User: The target is a bacterial signal transduction histidine kinase dimerisation/phosphoacceptor domain-containing protein, possibly just one domain of it.

Target sequence: MGTPSEPVSLSADQIGELNRQLSNMRHDINNHLSLIMAAVELIRYKPQMGERMMVTLAEQPPKISEALRKFSVEFEGALRITRS

Starting nanobody, numbered sequentially: QVQLQESGGGLVQAGGSLRLSCAASGRIFRILLMGWFRQAPGTEREFVAAIFWDDGKTYYADSVKGRFTISIDKAKNTVYLQMNSLKPEDTAVYYCAAIARDRSGTQYLYWGQGTQVTVSS

Predicted complex (target, then binder):
Amino acid sequence: MGTPSEPVSLSADQIGELNRQLSNMRHDINNHLSLIMAAVELIRYKPQMGERMMVTLAEQPPKISEALRKFSVEFEGALRITRS
Amino acid sequence: QVQLQESGGGLVQAGGSLRLSCAASGRIFRILLMGWFRQAPGTEREFVAAIFWDDGKTYYADSVKGRFTISIDKAKNTVYLQMNSLKPEDTAVYYCAAIARDRSGTQYLYWGQGTQVTVSS
């Protein structure tokens, strides 16, 4: 993980955009986590739903990773960080 | 951005019937399933019934099987719960739930605000 070689200056508009993107990422991740918990509860209540709910469960972790990656790109771009 | 609106709750005597409805509105691309949960005071939320949107496959909690019937109207994005042979132990707030994709393709879990069902002896 790299850091910039010099101080980075961000305008108020740039900070606002980063905050909006952070808020969007948090919202998306919380939704994915809520769906995981609901799927687990449904399987607990009716194990026969398990096969179909496993498809839903399997989709959520990659979506969480994508939300994190999307924000990381915006954050590193704004702070001029090159990720290895 | 998706709203679930329950209706049909109320007070009924034991042995009676009620029909709950839940309409989904807003920016819905594709519903995977809708269902009903219930919660009585001092208890954990309990699964009641669910129906998958694509093939209509249904699932019921053992405590309601044979008495409750879940069904859908795909054109109205509406799920129904027909509750027959009601017992005092069915008294609870009934919540509609939906797992659906929005236009971005992301799945979300949505909850309604709940509708009270009270079964008197």

Advisor: Every binding outcome here is judged from a predicted structure, so structures and outcomes alike are computed rather than measured.

User: What happens with Ile99 to Phe, in the binder's CDR3?

Advisor: The substitution is predicted to be severely damaging. Ile99 rests against Leu35 on a target helix, whereas the Phe variant has no reliable placement on the target. Both side chains are hydrophobic, so the ring's size or shape may be the difficulty in this sequence. The starting design remains the incumbent, the best so far and the basis for the next trial.

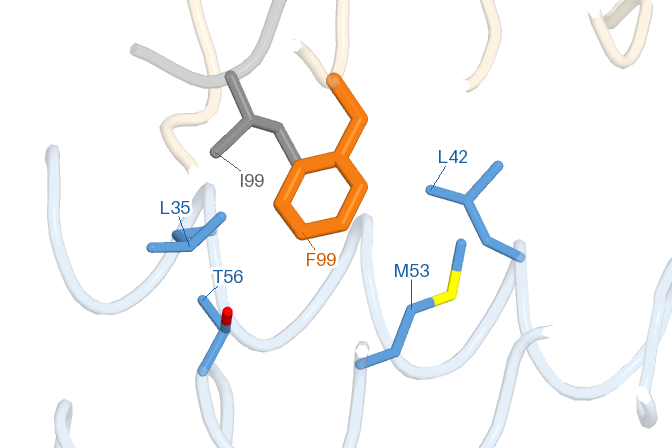
Ile99 to Phe, with the old side chain gray, the new one orange, and target Leu35, Leu42, Met53 and Thr56 blue. Throughout, dashed lines are the polar contacts of just the one model drawn; some don't hold up in repeat predictions, and the text doesn't count them.

User: How about Lys57 to Ser in CDR2?

Advisor: It is predicted to be tolerated, with no real gain, so the incumbent stays. Lys and Ser both only graze target Arg52, which suggests that little depends on this side chain. Elsewhere, binder Lys65 comes near the like charge of target Lys46, without an evident net cost.

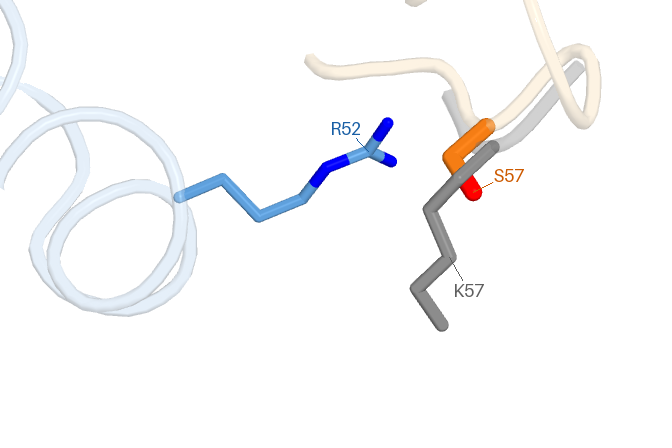
Lys57 to Ser beside target Arg52.

User: What about Leu33 to Ser in CDR1, together with Asp55 to Phe in CDR2?

Advisor: The predicted effect is strongly negative, and neither is kept. Leu33 lightly brushes target Met49 and Met53, while Asp55 forms a salt bridge with target Arg52. The variant cannot be placed with confidence. Losing a hydrophobic side chain near the methionines could matter, as could losing the charge pair, but this trial cannot separate them.

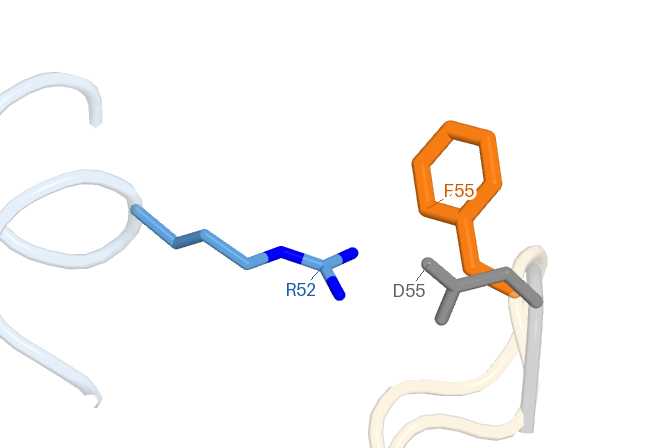
Asp55 to Phe near target Arg52, with the variant laid onto the earlier design's pose.

User: And Leu33 to Trp with Asp54 to Ala, in the same two loops?

Advisor: This pair is predicted to impair binding, so the incumbent stands. Asp54 also forms a salt bridge with target Arg52, which Ala cannot do, and Trp puts a bulky ring where Leu33 just reaches the methionines. No dependable binding arrangement emerges, and either substitution could be responsible.

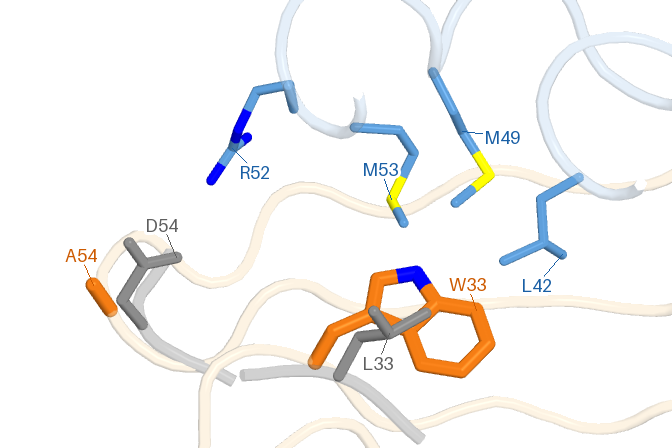
Leu33 to Trp and Asp54 to Ala with target Leu42, Met49, Arg52 and Met53.

User: What does Tyr59 to Asp do in CDR2?

Advisor: It is predicted to be very harmful and is dropped. Tyr59 lies against target Gln48 and Met49, and with Asp the binder's position becomes uncertain. A short, charged side chain probably cannot replace the broad packing surface of the ring, especially next to a methionine.

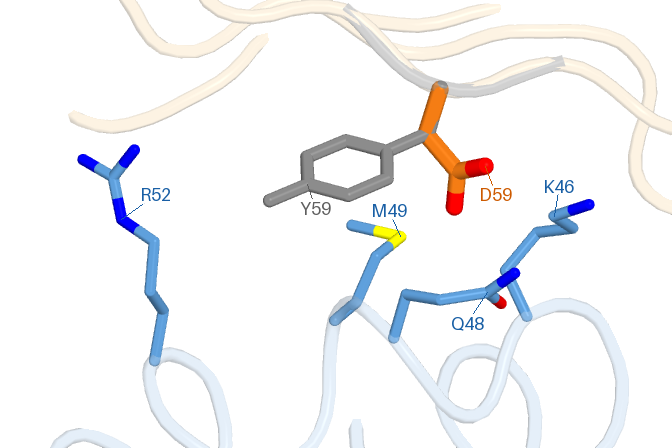
Tyr59 to Asp, overlaid on the earlier design's pose, with target Lys46, Gln48, Met49 and Arg52.

User: What about its neighbour, Thr58 to Ala?

Advisor: This is predicted to improve binding, and the Ala58 design becomes the incumbent. Neither Thr nor Ala makes a lasting contact with the target, so the contacts do not explain the gain. An indirect effect on the shape of CDR2 is one possibility.

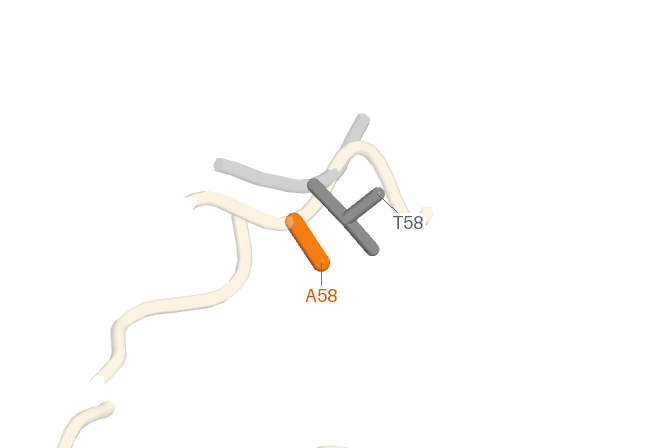
Thr58 to Ala, with no target residue close enough to draw.

User: With Ala58 in place, how does Ala100 to Ile in CDR3 fare?

Advisor: It is predicted to be harmless but brings no advantage, and it is not carried forward. Position 100 has no consistent target partner with either side chain. A salt bridge appears between binder Arg45 and target Glu41, yet the overall result hardly moves.

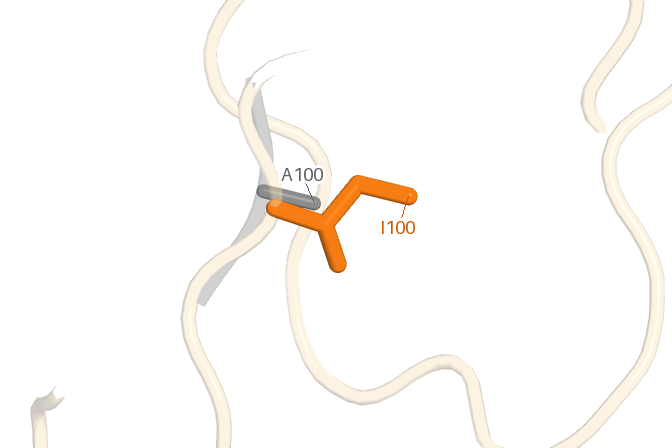
Ala100 to Ile, with no target residue within drawing range.

User: What does Ile99 to Phe do on this incumbent?

Advisor: The predicted effect is negative, so Ile99 stays. Where Ile touches target Leu35, Phe reaches Leu35, Ala38, Ala39, Leu42 and Met53. That looks like a good match for a hydrophobic patch, and these contacts do not account for the loss. Touching more residues need not mean fitting better.

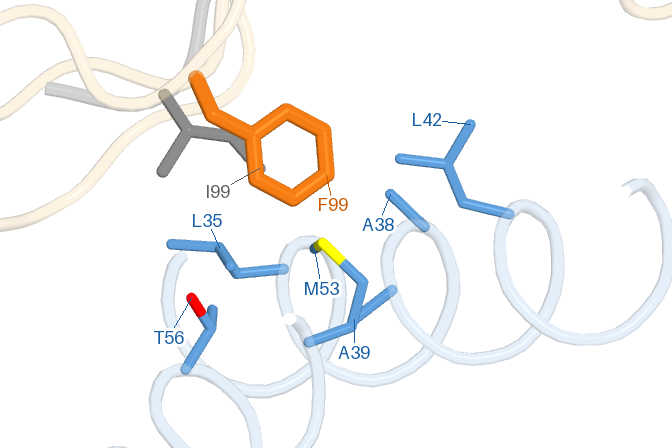
Ile99 to Phe among target Leu35, Ala38, Ala39, Leu42, Met53 and Thr56.

User: And Leu109 to His, further along CDR3?

Advisor: It is predicted to impair binding severely and is discarded. Leu109 sits against target Ser34 and Leu35 and makes a backbone hydrogen bond to target Asn31. The His variant finds no convincing position. Its more polar ring plausibly suits the target leucine less well than an aliphatic side chain does.

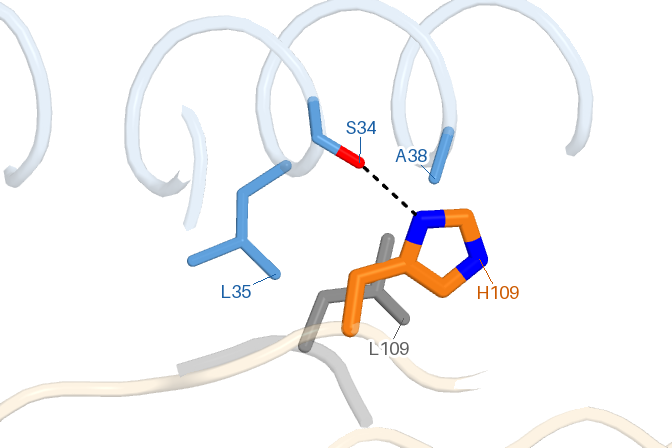
Leu109 to His beside target Ser34, Leu35 and Ala38.

User: What comes of Phe52 to Gln in CDR2?

Advisor: Gln is predicted to be highly damaging, and the incumbent keeps Phe. The ring contacts target Met49, Arg52 and Met53, and without it the modelled complex is unreliable. Aromatic rings pack well against methionine and arginine, a role that a flexible, polar amide probably fills poorly.

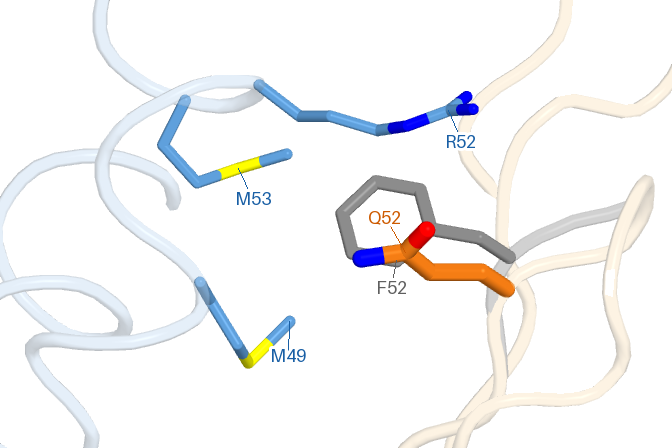
Phe52 to Gln with target Met49, Arg52 and Met53.

User: How about Leu32 to Asp in CDR1 plus Ala100 to Val in CDR3?

Advisor: Together they are predicted to be advantageous, and both join Ala58 in the incumbent. Neither position holds a steady target contact before or after, but the interface shifts elsewhere. Binder Leu33 now packs against target Met53, and binder Arg45 forms a salt bridge with target Glu41. Binder Gln107 gains a backbone hydrogen bond to target Asn31 while losing a hydrogen bond to target Glu59. The benefit seems indirect and cannot be assigned to either substitution alone.

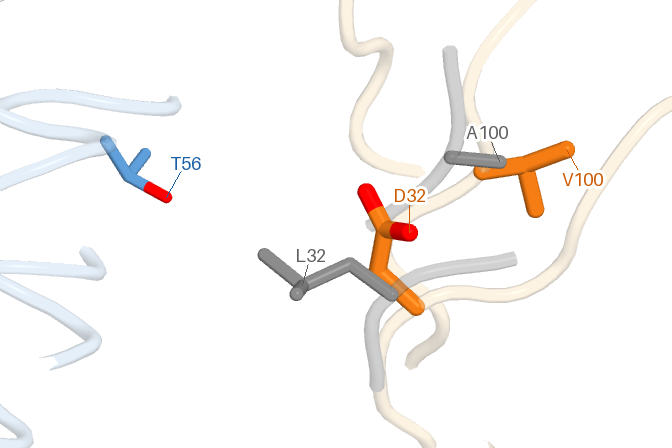
Leu32 to Asp and Ala100 to Val, shown with target Thr56.

User: What is the outcome of Phe52 to Val?

Advisor: The predicted effect is sharply negative, leaving the incumbent unchanged. Phe52 spans target Met49, Arg52 and Met53, while the Val variant has no trustworthy placement. Val is hydrophobic but short, which suggests that this position needs reach and a flat face as well as nonpolar character.

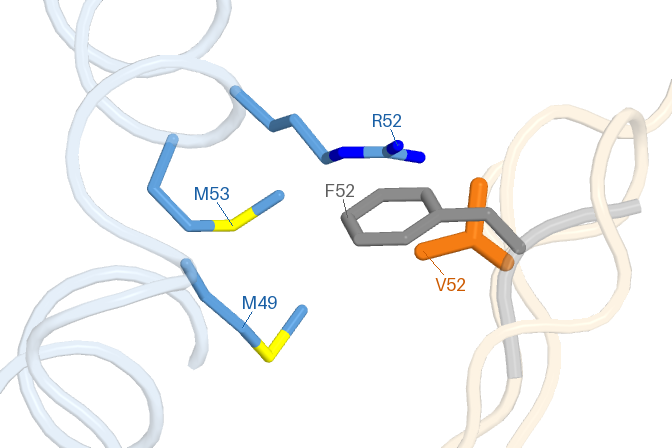
Phe52 to Val beside target Met49, Arg52 and Met53.

User: And Leu33 to Met with Asp55 to Arg?

Advisor: The combination is predicted to be very harmful and is not adopted. In the incumbent, Leu33 nestles against target Met49 and Met53, and Asp55 pairs with target Arg52. Arg55 would turn that attraction into repulsion, a plausible cause. However, the variant's binding mode is unresolved, and Met33 may contribute too.

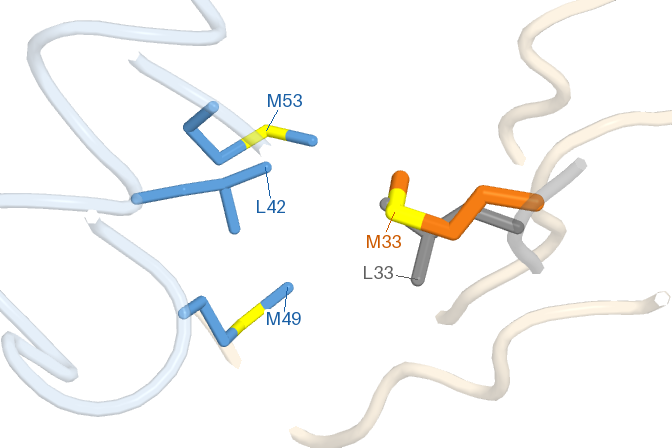
Leu33 to Met with target Leu42, Met49 and Met53.

User: What about Phe52 to Tyr alongside Ile99 to Arg?

Advisor: These are predicted to impair binding greatly, so both are left behind. Tyr adds a hydroxyl to the ring that meets the target methionines, and Arg brings a charge to where Ile99 meets target Leu35. Burying either group without a partner could be costly, but there is no confident structure to show whether that happens.

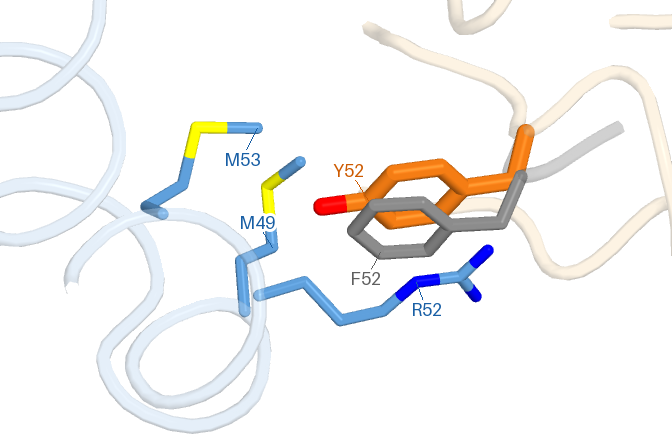
Phe52 to Tyr near target Met49, Arg52 and Met53.

User: How does Phe52 to Trp fare with Leu109 to Arg?

Advisor: This pair is predicted to be damaging, and the incumbent holds. Trp52 keeps the same target partners as Phe. Arg109 retains the backbone hydrogen bond to target Asn31 and the contact with Leu35, but trades Ser34 for Ala38. Binder Leu33 also loses its contact with target Met53. The larger ring may disturb nearby packing, or the charge may suit the nonpolar surface poorly.

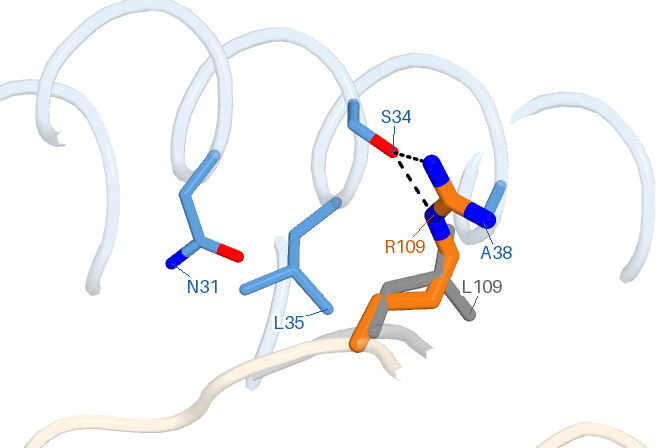
Leu109 to Arg with target Asn31, Ser34, Leu35 and Ala38.

User: What does Ile99 to Phe do in the current incumbent?

Advisor: Here it is predicted to be helpful, and Phe99 is carried forward. The ring keeps Ile's contact with target Leu35 and extends to Ala38 and Leu42, although binder Leu33 loses touch with target Met49. This sequence differs from the previous Phe99 trial only by Asp32 and Val100, so one or both may let the ring settle more favorably. Wider hydrophobic coverage cannot be the whole reason, since that trial has it too.

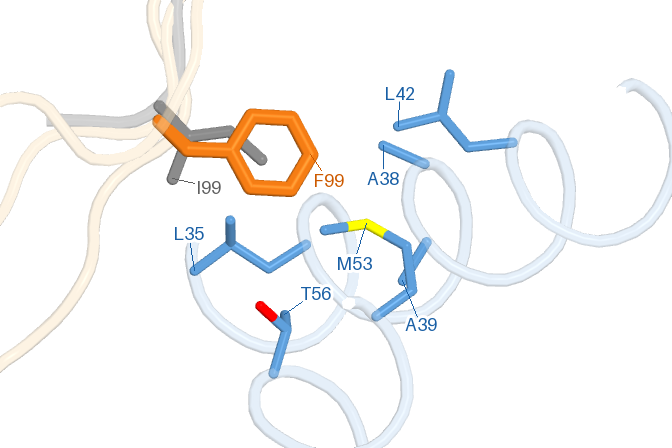
Ile99 to Phe with target Leu35, Ala38, Ala39, Leu42, Met53 and Thr56.

User: With Phe99 present, what about Leu109 to Phe?

Advisor: It is predicted to impair binding, so Leu109 is retained. Phe109 touches target Leu35 and Ala38 but gives up Ser34 and the backbone hydrogen bond to Asn31. Binder Phe99 gains target Met53, while binder Thr106 loses its hydrogen bond to target Lys63. The added bulk may shift CDR3 away from its polar contacts.

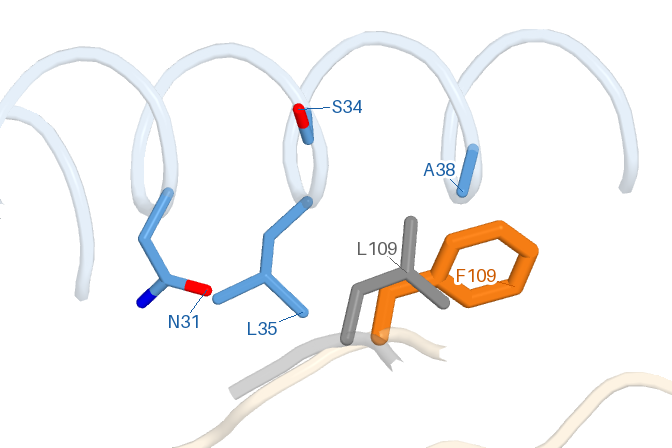
Leu109 to Phe beside target Asn31, Ser34, Leu35 and Ala38.

User: And Asp54 to Glu?

Advisor: The predicted effect is neutral, and the incumbent keeps Asp. Glu preserves the charge but loses the salt bridge to target Arg52 and finds no other stable partner. That bridge therefore seems dispensable here, perhaps because binder Asp55 also pairs with Arg52.

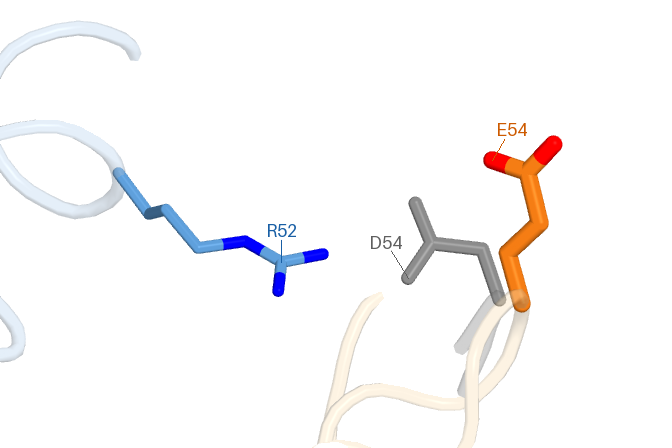
Asp54 to Glu near target Arg52.

User: Which design is best overall, and what does this target want from a binder?

Advisor: The best design carries Leu32 to Asp, Thr58 to Ala, Ile99 to Phe and Ala100 to Val. Together they are predicted to improve binding greatly over the start, with moderate confidence in the modelled interface.

Final sequence: QVQLQESGGGLVQAGGSLRLSCAASGRIFRIDLMGWFRQAPGTEREFVAAIFWDDGKAYYADSVKGRFTISIDKAKNTVYLQMNSLKPEDTAVYYCAAFVRDRSGTQYLYWGQGTQVTVSS

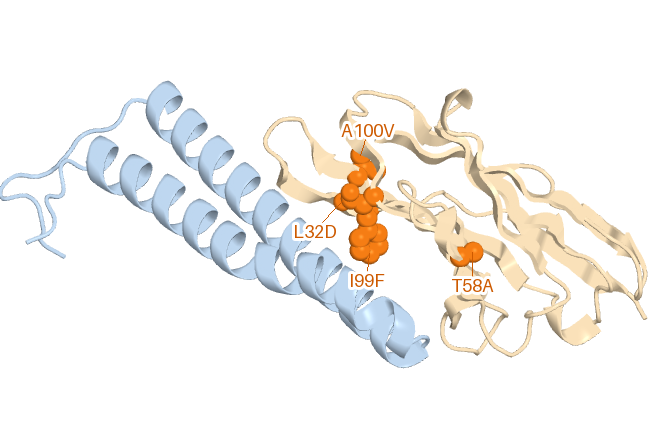
The final complex, with the target pale blue, the binder pale orange and the side chains that differ from the start as orange spheres.

The predictions favor hydrophobic packing against the target's helices, supported by polar contacts. In CDR2, they favor Phe52 against target Met49, Arg52 and Met53, and Tyr59 against target Gln48 and Met49. In CDR3, they favor Leu109 beside target Ser34 and Leu35. Phe99 across target Leu35, Ala38 and Leu42 is favored only once Asp32 and Val100 are present, so residues without direct contacts, including Ala58, deserve attention too.

Binder Leu33 on target Met53 and an acidic residue at binder position 55, facing target Arg52, look worth keeping, though both are changed only in paired substitutions. Other modelled contacts go untested. Framework Phe37 and Phe47 cover target Leu42, while binder Asp62 and Arg101 form salt bridges with target Lys46 and Glu59, respectively.

The predictions leave room for Ser at binder position 57 and Glu at 54. They argue against small or polar replacements for the rings at 52 and 59, against His or Phe at 109 and, less certainly, against Arg at 55, 99 or 109.